Antibody Fv design against chinchilla chromosome X open reading frame 65

The target is chromosome X open reading frame 65 from Chinchilla lanigera, and the sequence used may be just one domain of it. The site lies toward the N-terminus, where a helix, nearby strands and several loops meet. All structures and binding effects described here are computed, and none has been measured.

Target sequence: MFVFIKHGDNQQFLLNINCSVLLLMHYTRAKVGLRKRDIIDLCDEAGILKMFFMLKTPGEYASKFLTARNTYYVCKVERGAPGTRIENSYRAIVPLLKNPEPEVLDALRTQCEILERNRVKTLKIIEAKRVTTIESTVNLPVRSKSGRSDDHGPPPAPRKGLHFKTRVDFHGRRGHR

Starting Fv: VH: QVQLVQSGAEVKKPGSSVKVSCKASGGSLRDSLVSWVRQAPGQGLEWMGWIFPVLDVTNYAQKFQGRVIITADESSNTAYMELNSLKSEDTAVYYCAKIELFKEEIYKSDDAPPKIIWGQGTMVTVSS VL: DIVLTQTPLSLPVSLGDQASISCRSSQSLLYSDGNNNLHWYLQKPGQSPKLLIYKASNRESGVPDRFSGSGSGTDFTLKISRVEAEDLGVYFCSQGGYGFPWTFGAGTKLELK

This is the structural model for those sequences.
Amino acid sequence: MFVFIKHGDNQQFLLNINCSVLLLMHYTRAKVGLRKRDIIDLCDEAGILKMFFMLKTPGEYASKFLTARNTYYVCKVERGAPGTRIENSYRAIVPLLKNPEPEVLDALRTQCEILERNRVKTLKIIEAKRVTTIESTVNLPVRSKSGRSDDHGPPPAPRKGLHFKTRVDFHGRRGHR
Amino acid sequence: QVQLVQSGAEVKKPGSSVKVSCKASGGSLRDSLVSWVRQAPGQGLEWMGWIFPVLDVTNYAQKFQGRVIITADESSNTAYMELNSLKSEDTAVYYCAKIELFKEEIYKSDDAPPKIIWGQGTMVTVSS
Amino acid sequence: DIVLTQTPLSLPVSLGDQASISCRSSQSLLYSDGNNNLHWYLQKPGQSPKLLIYKASNRESGVPDRFSGSGSGTDFTLKISRVEAEDLGVYFCSQGGYGFPWTFGAGTKLELK
């Protein structure tokens, strides 16, 4: 079973999908000149992401998610600048195509916005839980404290407004299809 | 055509280490999955681990985790398997296998799994 | 962590006999695309393994039609309709590889009586 992977200026290669998603993504990075640490995904011709970069069990067969003889595009997932407060943000999802269709670009932009919105929503939920934990430990001399992604954010702790539990720099999980 | 040529037979003492080489000709290892598999005399095949050389990504079988080191050298087009703390039950023929994950030729499309190219095997004997 | 159990481990035959080898998997090898990712190999003495059957029932190129594979899910069978001298050796089933943990059956030695 093979799929077509398009990239660059009308370049393509055939991928055998009788392999793990992990291995397929490693080869795709290598084939398109990306590095091991680069975050990539595939999308269909409508720009709908496969969400492989969020897959918790990357050892699944690629044939579970990809359809033989279909065409997919390589997409780079761009995060915030390393070492900054926004390093874990979703900045863009860019198809590695010279002339992508506007419909594909619009679909990828919309999905990127949803990913960032969900990440921020998850951080707010975690921040609310930390305030509740601080209130549970109010008999200890603790101060409100925020993680990197919240350096601009949390007000000084009213008893119910902040958690002093570790805020993590992670995104909420999206459901799988 | 791609061929894999392995290093020659070795006789080792218990507690020592062995490093088997696997050199490719007629094709590059850099963009391929290289697996190592062993076969004790009269026994079945046992997978040890793999490397994807261009990214230097490895995965080891749980049984060998902590004893096996798989490496590759792109300049010599050679993969290596090192097995440490040898025991008599490590006596086996050791194979490298190059797994061709992807088609480079557009006219060849079928339902078959990726093609596997095997080395000739390296006998490693562990005896005192 | 998928275990493959082959039976029999030794199969003595006369040339021209029919032969049948079983492989049972500890987990289903039937994936959502309808394929069984179970493969059969022949290893002749002093040689590396050679693929015979892929995805339970498909003959590899150059494999004679006297070889057939069948089964689905957890139970698989390799059949040889008329054993020839070149068929002697060890047959094993296999699953995984290609980025997964690779596991093999213990093998079935096809040998002359």

Antibody residues are marked heavy or light and numbered sequentially along each chain. Each mutant is made from the running best and compared with it, beginning with the starting Fv.

Mutant 1. Light N35L replaces a CDR-L1 asparagine that only grazes target M1. The predicted effect is strongly negative. The complex can no longer be modelled with confidence. So faint a contact does not explain this, though the asparagine may help shape its loop.

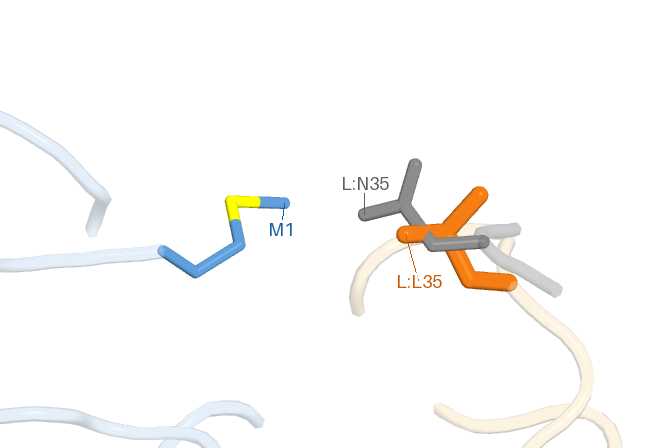
Light N35L beside target M1, with the old side chain in gray, the new one in orange and the target in blue. In every panel, a dashed line is a polar contact in that particular model; the description keeps to bonds found in a majority of the models.

Mutant 2. Light L30V shortens a CDR-L1 leucine that has no consistent contact with the target. This too has a large negative predicted effect. No reliable binding arrangement emerges, perhaps because the leucine supports the loop from within and a smaller, beta-branched valine cannot.

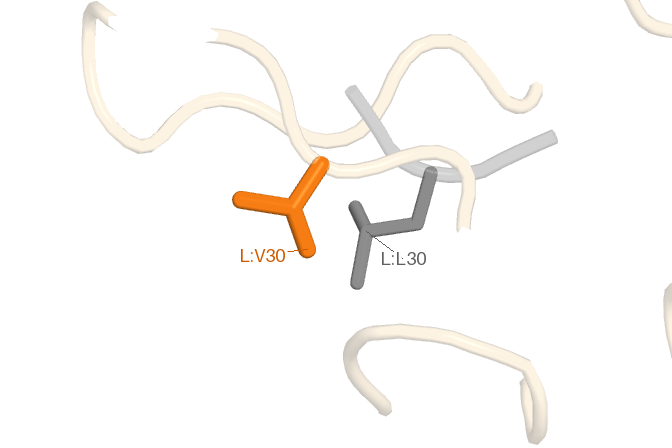
Light L30V, with no target residue near enough to be drawn.

Mutant 3. Heavy D31L changes a CDR-H1 aspartate that just brushes target Y27. The predicted effect is positive, and the mutant becomes the running best. The new leucine rests against target A30, as heavy L55 now does, while heavy K103 leaves target L14. A nonpolar side chain probably suits this part of the helix better than a carboxylate, which is costly to strip of water.

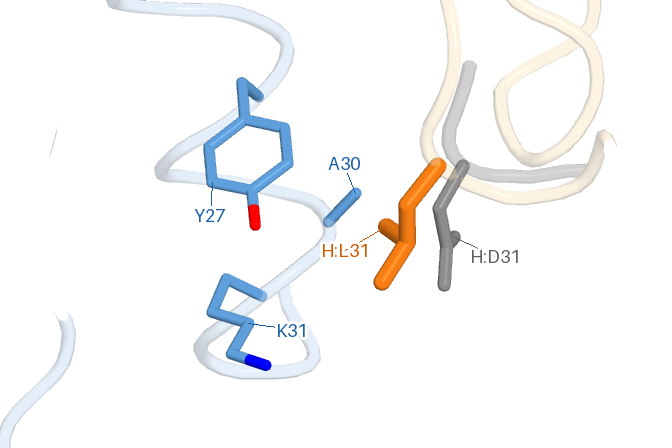
Heavy D31L with target Y27, A30 and K31.

Mutant 4. Heavy D110L replaces a CDR-H3 aspartate that has a salt bridge to target R69 and a backbone hydrogen bond to target M1. The predicted effect is neutral, so the aspartate stays. Leucine keeps the backbone bond and trades the salt bridge for packing against target F2, while heavy L101 and A112 each lose a contact. The gains and losses appear to cancel.

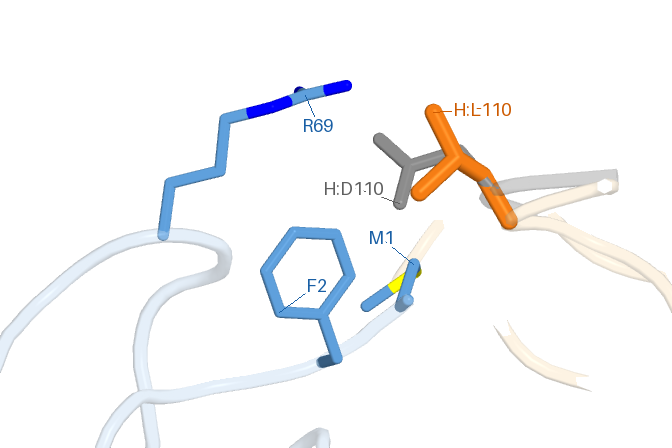
Heavy D110L with target M1, F2 and R69.

Mutant 5. Light F100W enlarges a CDR-L3 phenylalanine lying against target C19, S20, G59, E60 and Y61. The predicted effect is sharply negative. The model no longer places the Fv with confidence, which suggests that the space between these two target loops does not readily accept an indole.

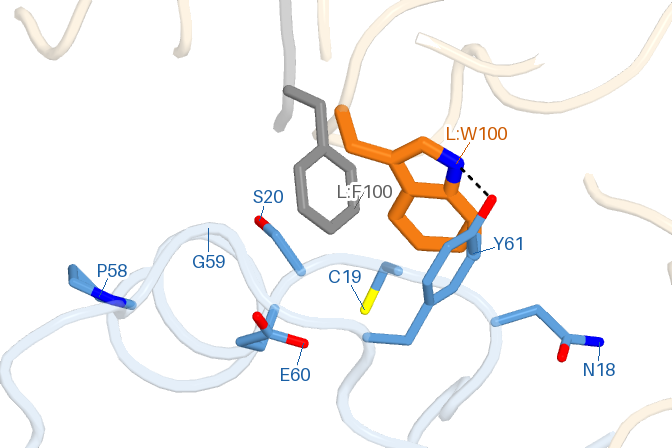
Light F100W with target N18 to S20 and P58 to Y61.

Mutant 6. Heavy L101K alters a CDR-H3 leucine that touches target C19, L23 and Y27 and shares a backbone hydrogen bond with target N16. Here the predicted effect is negative. The Fv binds differently in the model, with the lysine forming a salt bridge to target D106. The largely nonpolar original patch probably disfavors a charge, and the new ion pair does not make up for leaving it.

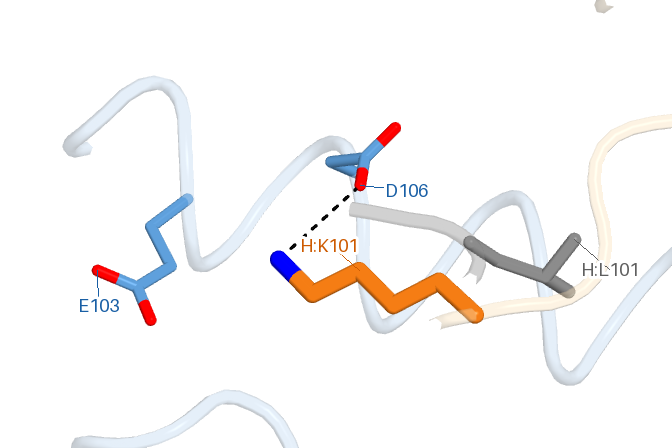
Heavy L101K, with the earlier binder superposed, and target E103 and D106.

Mutant 7. Heavy P114H replaces a CDR-H3 proline resting on target N16. A large negative effect is predicted. No dependable complex results. Proline restricts the backbone and may hold this long loop in shape, although the bulk of histidine could also be the problem.

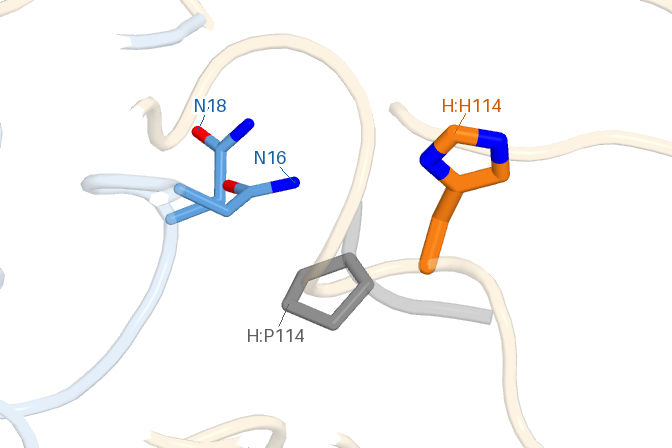
Heavy P114H, overlaid on the earlier complex, with target N16 and N18.

Mutant 8. Light S32Y puts a ring in place of a CDR-L1 serine that hardly reaches target K64. The predicted effect is negative by a wide margin. Tyrosine does pack against that lysine, but heavy L101 loses target C19 and heavy A112 loses its backbone bond to target N16. Mutant 4 loses the same contacts without penalty, so they do not account for the drop.

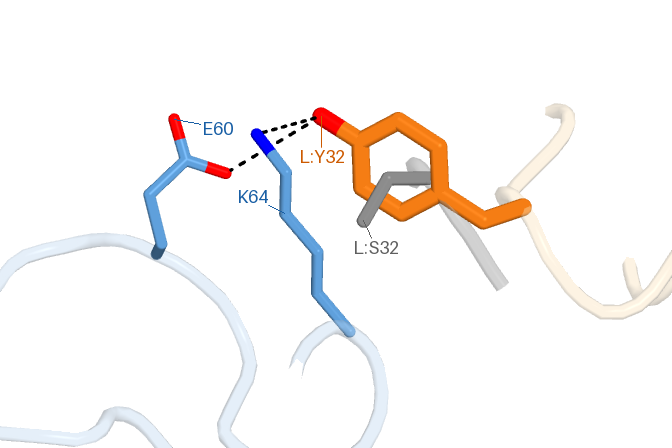
Light S32Y with target E60 and K64.

Mutant 9. Light Y31S removes a CDR-L1 ring that leans on target Y61. The predicted effect is negligible, and the tyrosine is kept. Serine makes no lasting contact, while heavy D111 gains a backbone hydrogen bond to target N18. Either the ring contributes little at this stage or the new bond compensates.

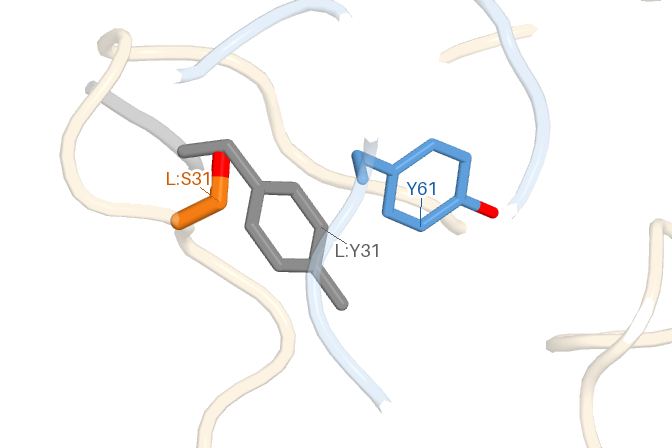
Light Y31S with target Y61.

Mutant 10. Light Y98N changes a CDR-L3 tyrosine that lies against target C19 and has a backbone hydrogen bond with target S20. With a positive predicted effect, this becomes the running best, now heavy D31L + light Y98N. Asparagine keeps both contacts, adds a hydrogen bond to the backbone of target N18, and both touches and hydrogen-bonds to target Y61. Heavy F102 also reaches target N16 and L23, while heavy L101 gives up some packing. A compact amide seems to serve the polar groups here better than a large ring.

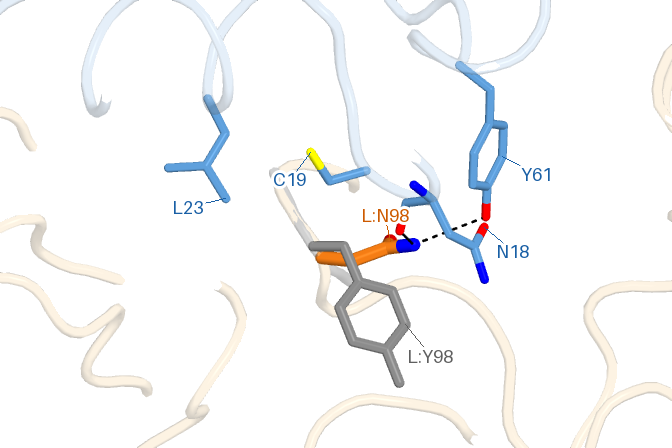
Light Y98N with target N18, C19, L23 and Y61.

Mutant 11. Heavy F52R replaces a CDR-H2 phenylalanine that covers target H26, Y27 and A30. The predicted effect is heavily negative. The placement of the Fv becomes uncertain, probably because a flexible, charged side chain is a poor substitute for a ring on this aromatic face of the helix.

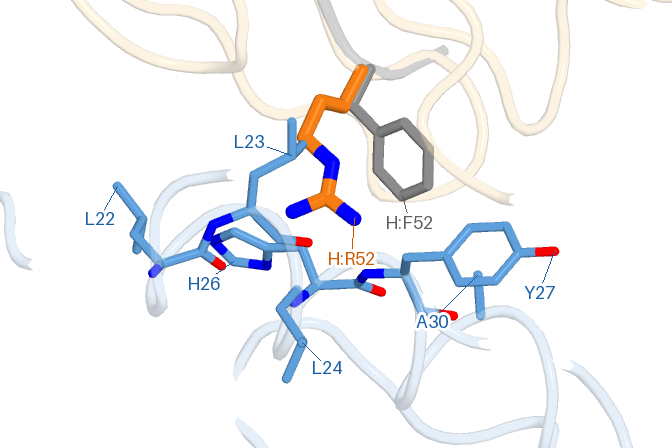
Heavy F52R, overlaid on the earlier complex, with target L22, L23, L24, H26, Y27 and A30.

Mutant 12. Heavy L55D introduces an acid where a CDR-H2 leucine contacts target H26, A30 and K36. The predicted effect is positive, and the replacement joins the running best. Aspartate still touches target H26 and K36, and adds a salt bridge to R29, a hydrogen bond to H26 and a backbone hydrogen bond to K36. Heavy W50 and F52 gain packing on target L23, although heavy D56 and V57 lose target K36. Charge complementarity with this basic edge is the likely benefit.

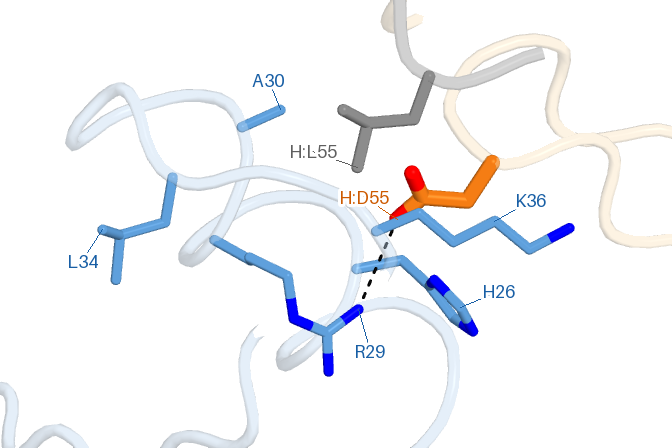
Heavy L55D with target H26, R29, A30, L34 and K36.

Mutant 13. Heavy K103N replaces a CDR-H3 lysine that by now has no stable target contact. The predicted effect is again positive, and the asparagine is carried forward in the running best. It makes no stable contact either, and a few are lost elsewhere, including heavy K108 with target L14. The contacts do not explain the gain, which may come from loop shape or the removal of a positive charge.

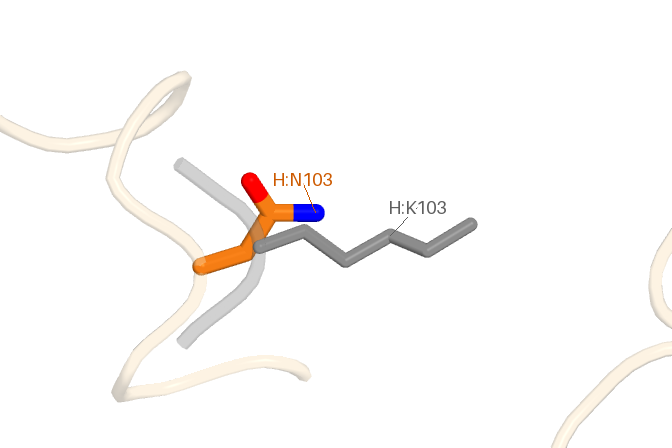
Heavy K103N, with the earlier binder superposed and no target residue near enough to be drawn.

Mutant 14. Heavy W50L shrinks a CDR-H2 tryptophan that sits against target L23. Its predicted effect is negative. Leucine makes no consistent contact and the Fv shifts, costing heavy D55 its backbone bond to target K36 and heavy Y107 its contacts with target F2 and the L14 backbone. Heavy L101 and D110 gain contacts, but the large ring seems necessary to keep the Fv seated.

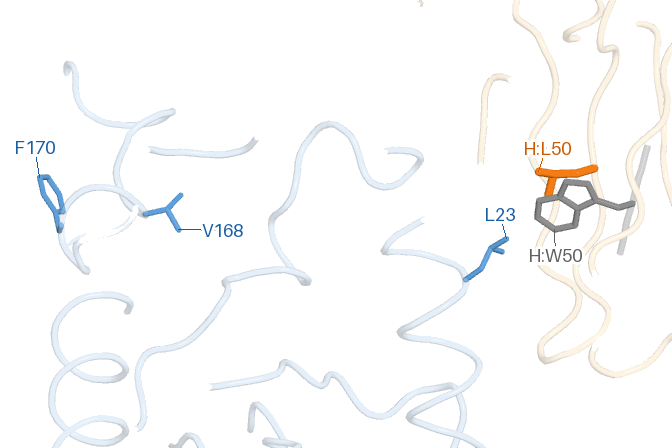
Heavy W50L with target L23, V168 and F170.

Mutant 15. Light F100H changes the CDR-L3 phenylalanine, which now touches target C19, S20 and Y61. The effect is predicted to be negative. Histidine hydrogen-bonds to the backbone of target G59 and keeps Y61, but lets go of C19 and S20. The Fv shifts, and heavy Y107 loses target L14 and L15. Together with mutant 5, this suggests that the position favors both the size and the nonpolar character of a phenyl ring.

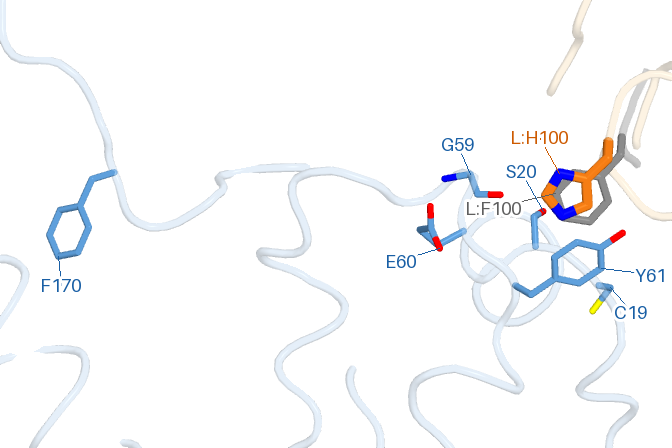
Light F100H with target C19, S20, G59, E60, Y61 and F170.

Mutant 16. Heavy F102L replaces a CDR-H3 phenylalanine nestled among target L15, N16, C19, L23, L24 and Y27. The predicted effect is large and negative. Leucine retains only target L23 and Y27, and heavy W50, E104 and Y107 lose contacts too. Hydrophobicity alone appears insufficient, since the ring spans the gap from helix to strand and leucine does not.

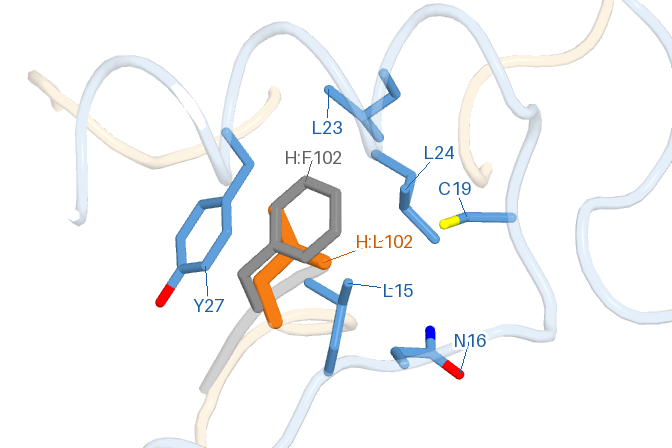
Heavy F102L with target L15, N16, C19, L23, L24 and Y27.

The best design overall is mutant 13, which carries heavy D31L + L55D + K103N and light Y98N. It is predicted to be far better than the starting Fv, and its interface is modelled with confidence.

Final Fv: VH: QVQLVQSGAEVKKPGSSVKVSCKASGGSLRLSLVSWVRQAPGQGLEWMGWIFPVDDVTNYAQKFQGRVIITADESSNTAYMELNSLKSEDTAVYYCAKIELFNEEIYKSDDAPPKIIWGQGTMVTVSS VL: DIVLTQTPLSLPVSLGDQASISCRSSQSLLYSDGNNNLHWYLQKPGQSPKLLIYKASNRESGVPDRFSGSGSGTDFTLKISRVEAEDLGVYFCSQGGNGFPWTFGAGTKLELK

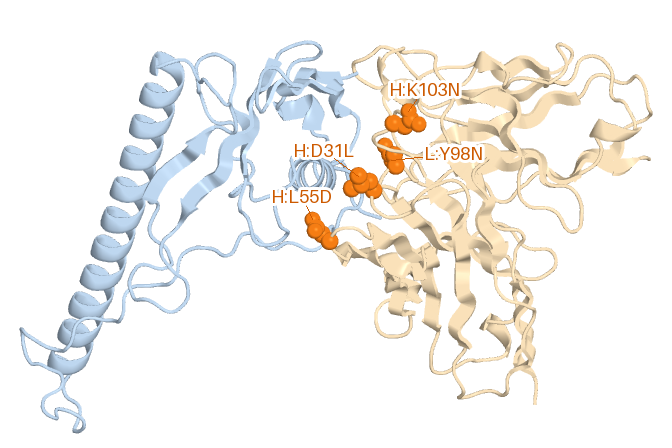
The whole final complex, with the target in pale blue, the binder in pale orange and the side chains that differ from the start as orange spheres.

The predictions favor a binder that covers the target helix around L23, H26 and Y27 with aromatic and other nonpolar side chains. Heavy F102 bridges that helix to the strand at target L15 and N16, with heavy W50 and F52 alongside and leucines at heavy 31 and 101. Light F100 supplies a phenyl ring between target C19, S20 and Y61. Heavy E104 and Y107 hydrogen-bond to the backbone of target L14 in the final model, though neither is tested by replacement.

Around this core, the predictions favor polar groups with specific partners: an acid at heavy 55 for target H26, R29 and K36, and a small amide at light 98 for the target N18 backbone. Asparagine is preferred to lysine at heavy 103, while heavy 110 and light 31 each tolerate the one replacement tried. The predictions argue against positive charge at heavy 52 or 101, leucine in place of the rings at heavy 50 or 102, and tryptophan or histidine at light 100. They also favor keeping heavy P114 and light L30, S32 and N35, although these touch the target little or not at all.